The target was a SnoaL-like domain-containing protein.

Target sequence: MALTEQKFKTWLSAYGRAWEARDGTAFAKLFADNALYYWTPFAEPKKGPAEIAAAFLAASNGQREIDFGARVLYVQAQLGAAHWSCAFTRARTGRRVHLDGVLVVQFDDGGKALSLREWWHTDER

Starting nanobody, numbered sequentially along the chain: QVQLQESGGGLVQPGGSLRLSCAASGTSVNSYAMGWYRQAPGKERELVASIYSDGITKYAESVEGRFTISRDNVKNTLYLQMNSLKPEDTAMYYCRDKSYDSWGQGTQVTVSS

This is the structural model for those sequences.
């Protein structure tokens, strides 16, 4: 079944809520068993739900008051692209961080991410 | 162009209720997520409640059980039902569309004897 804008919004909602809750179990459920998550274009991808969740938990451990937003840019076949933003407080410093980026997801037929690529910038105050 | 217009604020006694409305144009209240935020004098703006496109809701701990976020897709309007109001709920309340990072102008809620 082809991806729809509503199905992609539902996936993005689950993605955002998992991040806001720092919930590694919920985050892992978004990905197919053989998923590749390209955190940045420069590093090796995280491979599969367990590694993806571990990386997610490590990165989000010091984040508080997490507030995620997203807007669908494009949906065609099994591919979706979205603009996203996330604001959080870094627990160690108390500083507010804003991330702003684009993500592109290729889905399997079951609505799980097979490939997730991100590009983002950060602003910290 | 996304436009958000809040209404329904006012002065109310402790224990009272108010219902805030946010009329949306240029976006759907069924977008990625809509939220209510508030800002008391001298404080930073804080999230009060969110509703996601799939109907899941999220609340700040301080308002859970007392406030309810909802929407009307036909009227393209977001609501915040506020019950059992306390003086610490006094703030300017803002509607936000998290898809476009767009904000309304705010509506004042004042809870005072």
């Amino acid at each position: 079944m082809a991806l729809t804008e509503q199905k992609f919004k539902t996936w993005l909602s689950a993605y955002g809520r998992a991040w806001e809750a720092r919930d590694g179990t919920a985050f892992a459920k978004l990905f197919a068993d053989n998923a590749l998550y390209y955190w940045t274009p420069f590093a090796e991808p995280k491979k599969g739900p367990a590694e993806i969740a571990a990386a997610f938990l490590a990165a989000s451990n010091g984040q508080r008051e997490i507030d995620f937003g997203a807007r669908v840019l494009y949906v065609q076949a099994q591919l979706g692209a979205a603009h996203w933003s996330c604001a959080f407080t870094r627990a160690r410093t108390g500083r507010r961080v804003h991330l702003d980026g684009v993500l592109v997801v290729q889905f399997d037929d079951g609505g799980k991410a097979l490939s997730l690529r991100e590009w983002w910038h950060t602003d910290e105050r | 162009q996304v436009q958000l217009q809040e209404s329904g604020g006012g002065l109310v006694q402790p224990g009272g209720s108010l219902r805030l409305s946010c009329a949306a144009s240029g976006t759907s209240v069924n977008s990625y997520a809509m939220g209510w935020y508030r800002q008391a004098p001298g404080k930073e703006r804080e999230l009060v409640a969110s509703i996601y496109s799939d109907g899941i809701t999220k609340y700040a701990e301080s308002v859970e059980g007392r406030f309810t976020i909802s929407r009307d897709n036909v009227k393209n309007t977001l609501y915040l039902q506020m019950n059992s109001l306390k003086p610490e709920d006094t703030a300017m309340y803002y509607c936000r569309d998290k898809s476009y990072d767009s904000w309304g102008q705010g509506t004042q809620v004042t809870v005072s004897s």

All structures and changes in binding described here were predicted by a computational model, and none was measured.

In the first trial, the D54E variant was set against the starting design, and its predicted binding was superior. In CDR2, D54 had formed a salt bridge with target R17. Glutamate kept that bridge and added a hydrogen bond to target S13, probably helped by its longer reach. The variant became the working design.

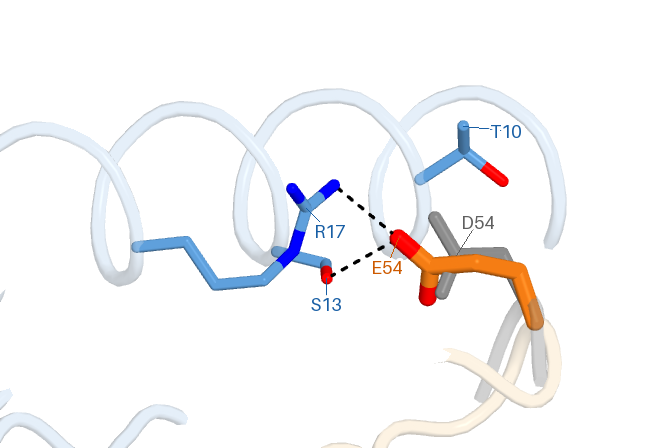
D54E is shown with the old side chain in gray, the new one in orange, and target T10, S13 and R17 in blue. Only one of the repeated predictions is pictured each time, with dashes for its possible hydrogen bonds; the text goes by what most predictions agree on, which may be fewer bonds.

What Y52N and K58E did together was sharply reduce predicted binding. In CDR2, Y52 had rested against target S13 and R17 and hydrogen-bonded to E20, which also formed a salt bridge with binder K58. The variant could not be placed reliably. Removing the ring and putting an acid near target E20 were both plausible costs, but their effects could not be separated. Neither replacement was kept.

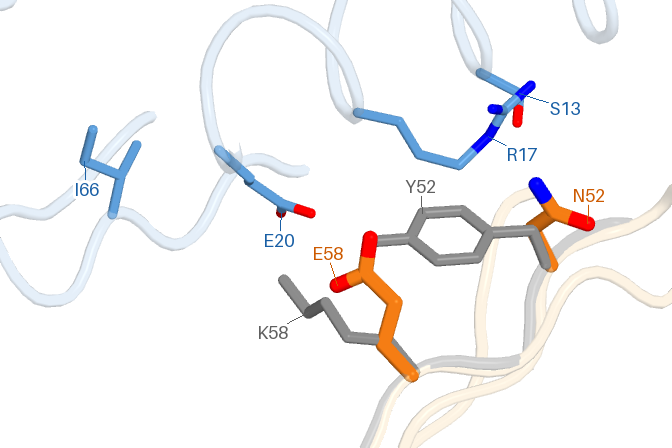
Y52N and K58E are laid onto the earlier pose beside target S13, R17, E20 and I66.

Following S99Q, the complex was predicted to be more stable. The CDR3 serine had hydrogen-bonded to the backbone of target A70, whereas glutamine only grazed K9, A70 and R71. Binder Y32 also lost contact with target F68, and binder K58 lost its bridge to E20. These contacts did not explain the gain. S99Q joined D54E in the working design.

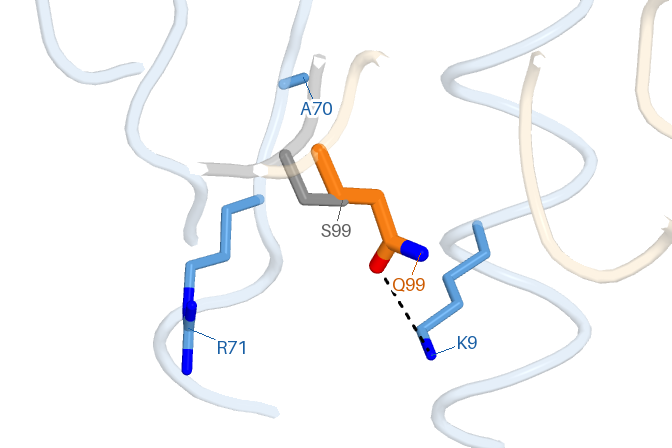
S99Q is shown with target K9, A70 and R71.

The Y32F variant was compared with the working design, and its predicted binding was about the same. In CDR1, Y32 had lain against target L12, S13, G69 and A70, with a hydrogen bond to the A70 backbone. Phenylalanine gave up that bond but kept the packing and extended it to F68. Binder K58 gained bonds to target E20 and the I66 backbone, and binder K98 to the A70 backbone. The hydroxyl seemed dispensable, though tyrosine was retained.

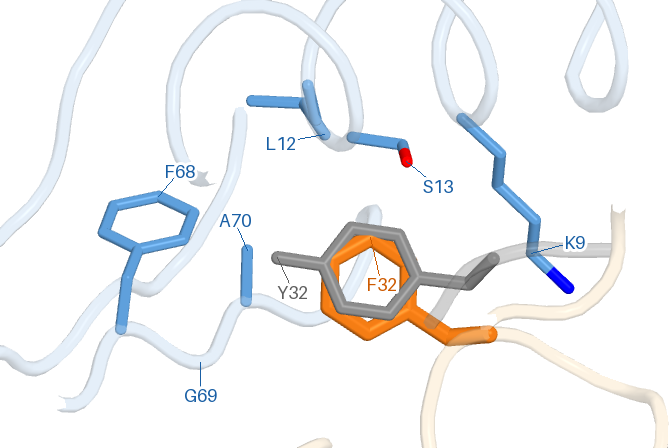
Y32F is shown among target K9, L12, S13, F68, G69 and A70.

The effect of Y32G was a large drop in predicted binding. With no side chain, glycine merely brushed target S13, leaving the rest of the tyrosine's patch behind, and binder Y100 lost contact with target R71. New hydrogen bonds from binder S31 and S53 to target K9 and S13, respectively, apparently could not make up for the ring. The working design kept Y32.

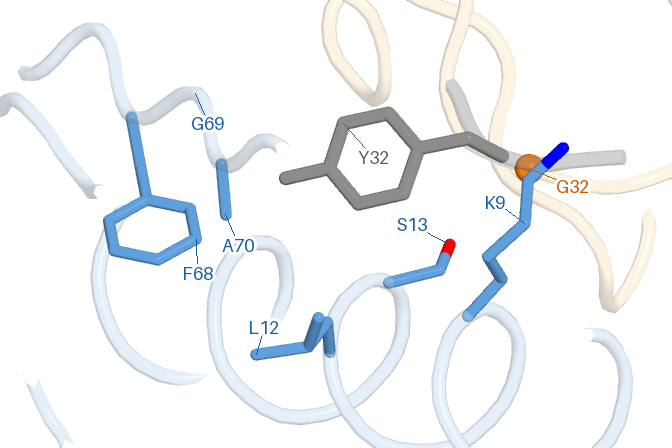
Y32G is shown against target K9, L12, S13 and F68 through A70.

After S31T and Q99P, the modelled complex was far less stable. The backbone of S31 in CDR1 had hydrogen-bonded to target Q6, while binder Q99 had made only glancing contacts. No trustworthy pose emerged for the variant. Proline may have constrained CDR3 unfavorably, but a cost from the branched threonine could not be excluded. Both replacements were dropped.

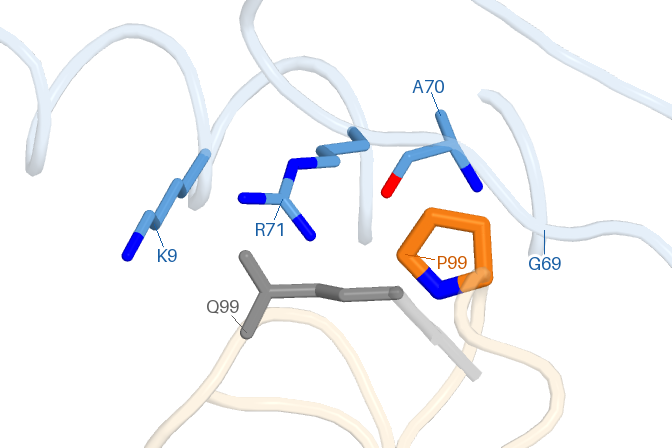
Q99P is laid onto the earlier pose near target K9, G69, A70 and R71.

Set against the working design, the Y32S variant had far inferior predicted binding. Serine hydrogen-bonded to target K9 but lost the ring's packing across L12, S13, G69 and A70. As with glycine, the new contacts that appeared elsewhere were not enough. Taken with the tolerated phenylalanine, this suggested that position 32 needed a broad ring more than a hydroxyl, and Y32 stayed.

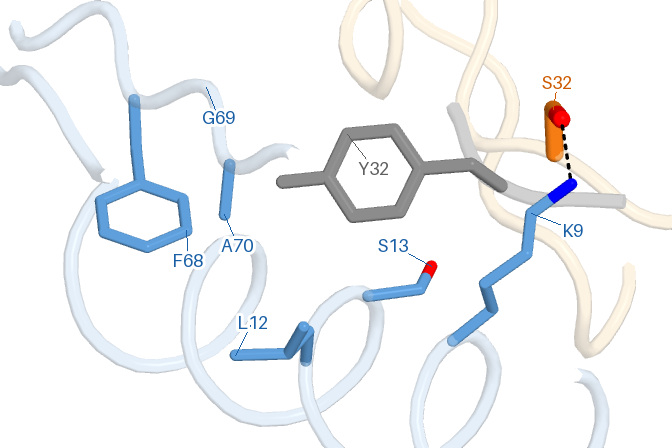
Y32S is shown beside target K9, L12, S13 and F68 through A70.

What E54M and Y100F did was greatly weaken predicted binding. In the working design as now modelled, binder E54 lay against target T10, and Y100 in CDR3 against target R71. Each replacement removed a polar group, but the variant's placement was too uncertain to show what had been lost or which mattered more. The pair was discarded.

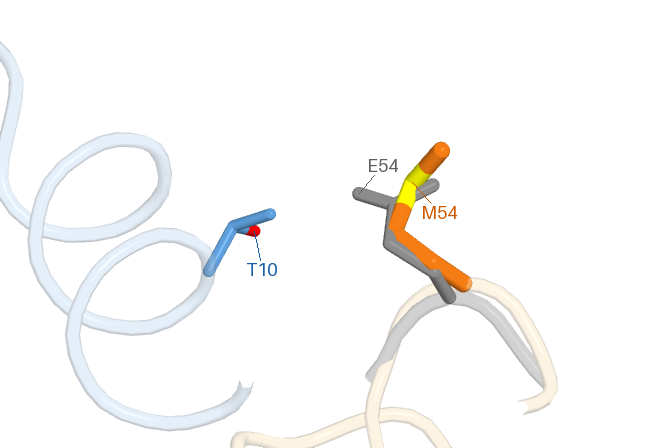
E54M is laid onto the earlier pose next to target T10.

Following E54D and Y100D, the complex was predicted to be less stable. The shorter acid at 54 gave up packing against target T10 and only skimmed Q6, T10, S13 and R17. At 100, a salt bridge to target R71 took the place of ring packing, and binder K58 regained its bridge to target E20. The lost packing may have outweighed these charge pairs, though neither replacement was isolated. The working design was unchanged.

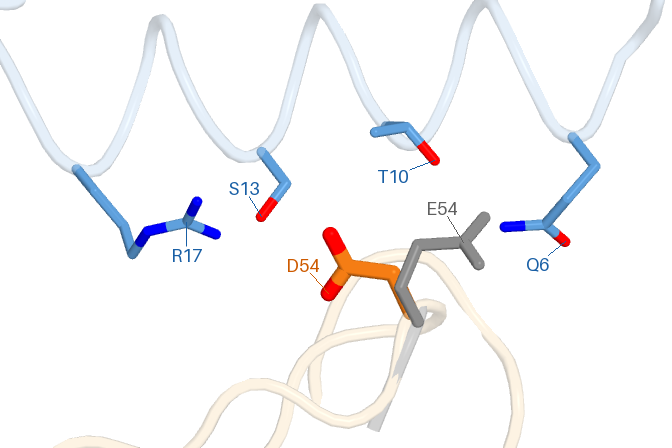
E54D is shown with target Q6, T10, S13 and R17, with the old binder laid onto the new pose.

The S53N variant was weighed against the working design, and its computed binding was far inferior. In CDR2, S53 had hydrogen-bonded to target T10 and, through its own backbone, to S13. Asparagine yielded no dependable pose. So close to the target helix, there may have been too little room for the larger amide. Serine was retained.

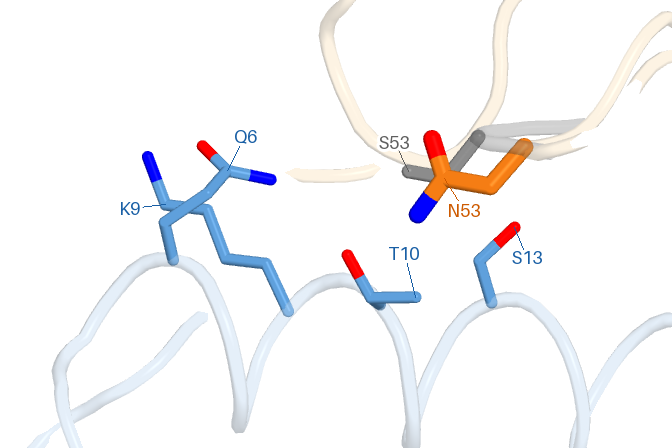
S53N is laid onto the earlier pose among target Q6, K9, T10 and S13.

On its own, Y100F reduced predicted binding. Either ring lay against target R71, and the variant even gained packing between binder Q99 and R71, along with the bridge from binder K58 to target E20. The contacts therefore gave no clear reason why losing the hydroxyl hurt. The replacement was not carried forward.

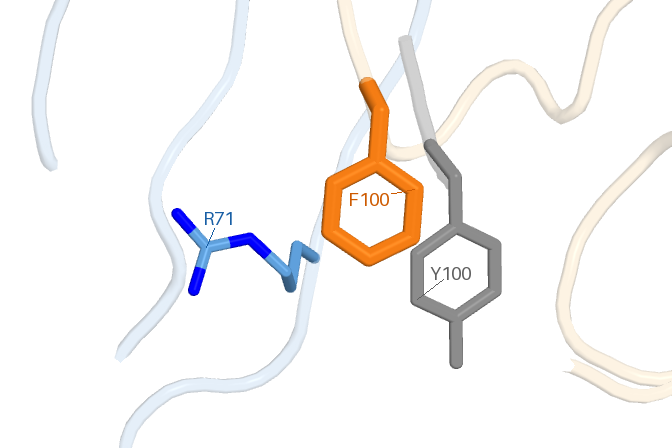
Y100F is shown beside target R71.

With Q99Y and Y100D, the modelled complex was more stable. Where glutamine had hardly engaged, Y99 settled against target L12, S13 and F68, while D100 traded the old packing against R71 for a salt bridge to target K9. The pose shifted, and binder Y32 left target L12, G69 and A70 to lie against K9 and hydrogen-bond to T10 and the Q6 backbone. The new ring thus took over part of the patch that Y32 had covered. Since Y100D had also appeared in a losing pair, its value may have depended on this arrangement. Both replacements entered the working design.

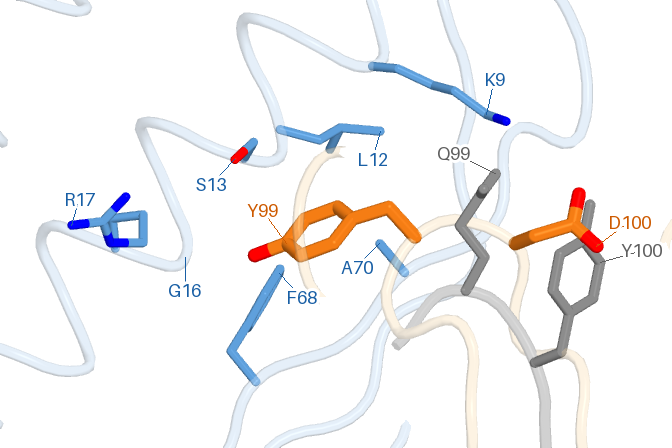
Q99Y and Y100D are shown with target K9, L12, S13, G16, R17, F68 and A70.

The K98R variant was set against this new working design, and its predicted binding was far inferior. In CDR3, K98 had bridged target E20 and D67 while its backbone bonded to that of A70. Arginine kept the salt bridges but lost the A70 bond, bonding instead to the F68 backbone. The pose moved, and binder Y32 lost its hold on target Q6 and T10. The bulkier charged group apparently fitted only at the expense of other contacts, and K98 stayed.

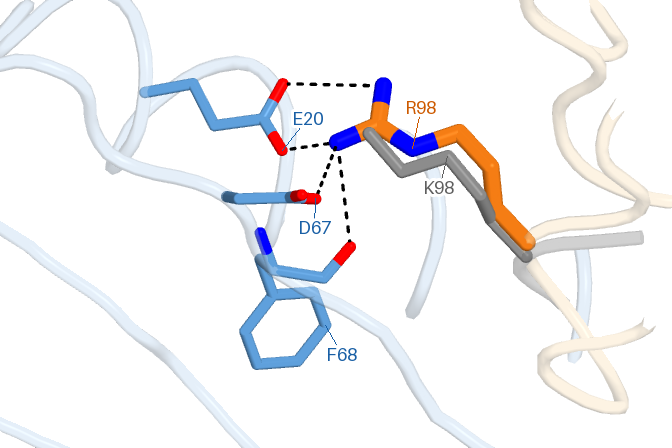
K98R is shown with target E20, D67 and F68.

What Y99P did was cut predicted binding steeply. Proline abandoned target L12, S13 and F68 for the strand residues G69 to R71 and H83 to S85. Binder E44 lost its salt bridge to target R125, and binder D101 its contact with R71. Touching this other surface seemed a poor substitute for seating a ring on the hydrophobic patch, and proline may also have distorted the loop. Y99 was kept.

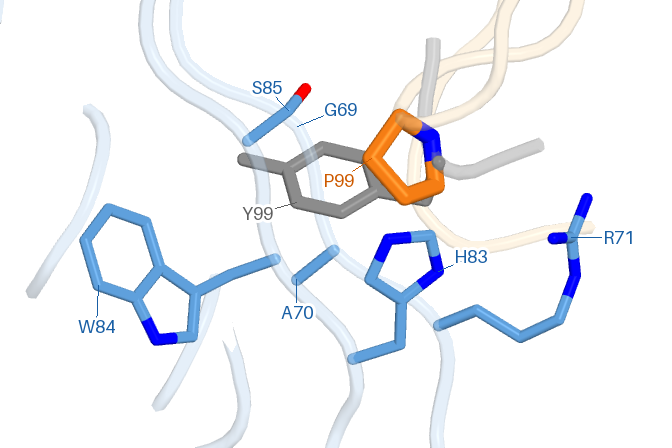
Y99P is shown with target G69 to R71 and H83 to S85, with the old binder laid onto the new pose.

Following Y99H, the complex was predicted to be much less stable. Histidine also left the tyrosine's patch, lying against target K9 and R71 and hydrogen-bonding to the V72 backbone. In the shifted pose, binder Y32 returned to target L12 and lost its bonds to Q6 and T10. A smaller, more polar ring seemed unable to hold the site, and the replacement was rejected.

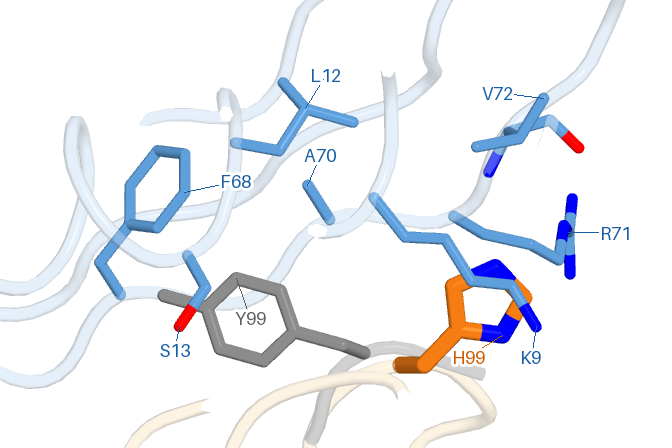
Y99H is shown among target K9, L12, S13, F68, A70, R71 and V72.

Compared with the working design, the variant carrying Y99F and D100S had inferior predicted binding. Phenylalanine preserved the packing against target L12, S13 and F68 and added A70. Serine lost the salt bridge to target K9 and scarcely reached A70 and R71. The missing charge pair was the likelier cause, although the lost hydroxyl at 99 could have contributed. Neither replacement was adopted.

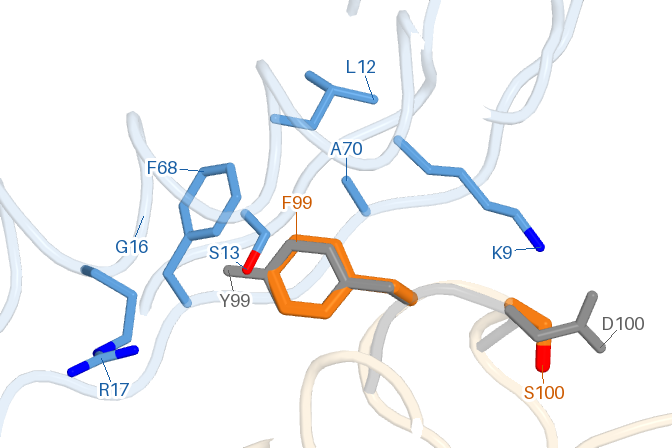
Y99F and D100S are shown with target K9, L12, S13, G16, R17, F68 and A70.

I56E left predicted binding essentially as it was. The CDR2 isoleucine had been in marginal contact with target R17, and glutamate formed a salt bridge there, while binder E44 lost packing against target R125. Because R17 already paired with binder E54, another acid may have had little to add. The working design kept I56.

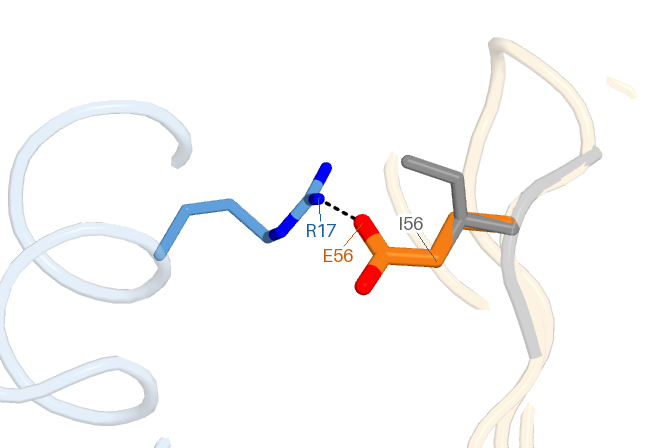
I56E is shown next to target R17.

After E54W, the computed complex was far less stable. Binder E54 had formed a salt bridge with target R17, and the tryptophan variant could not be positioned with any certainty. A bulky, neutral indole could not supply that charge pair and may have crowded the helix. Glutamate was retained.

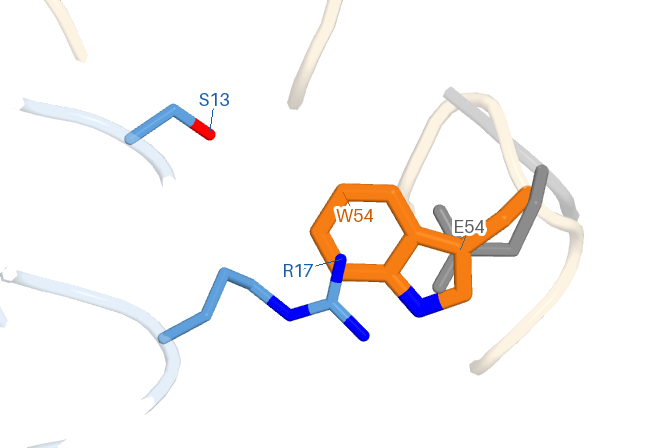
E54W is laid onto the earlier pose beside target S13 and R17.

The best design overall came from the Q99Y and Y100D trial. It carried D54E, S99Y and Y100D relative to the starting nanobody and was predicted to bind far better, with a confidently modelled interface.

Final sequence: QVQLQESGGGLVQPGGSLRLSCAASGTSVNSYAMGWYRQAPGKERELVASIYSEGITKYAESVEGRFTISRDNVKNTLYLQMNSLKPEDTAMYYCRDKYDDSWGQGTQVTVSS

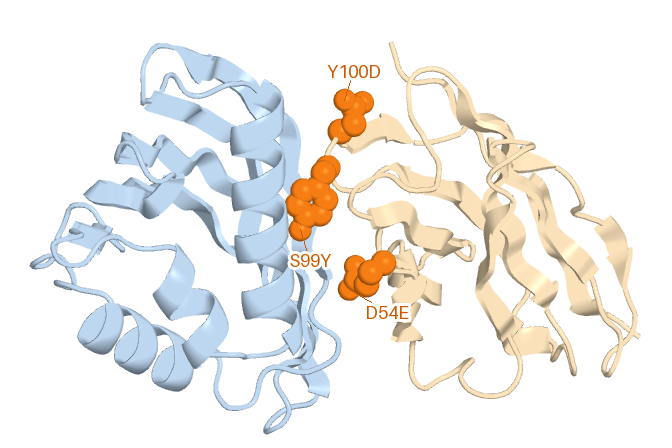
The whole final complex is shown with the target in pale blue, the binder in pale orange, and the side chains that differ from the start as orange spheres.

Against this target, the predictions favored aromatic packing surrounded by well-placed charges. Binder Y99 covered target L12, S13 and F68, while binder Y32 lay along the helix at K9, T10 and S13. Phenylalanine was tolerated at 32, though it was tested only before the pose shifted. The preferred charges were lysine at 98 for target E20 and D67, glutamate at 54 for target R17, and, on evidence from paired replacements only, aspartate at 100 for target K9. A small serine suited 53. Binder Y52, against target R17 and E20, and binder K58, at the target I66 backbone, also looked worth preserving, although they were only changed together.

The predictions disfavored small residues at 32, proline or histidine at 99, and the extra bulk of asparagine at 53, tryptophan at 54 or arginine at 98. An added salt bridge or hydrogen bond was no guarantee of better predicted binding. The most favored arrangement kept the rings at 32 and 99 seated, with lysine at 98 between the target's acids and the binder's acids facing target K9 and R17.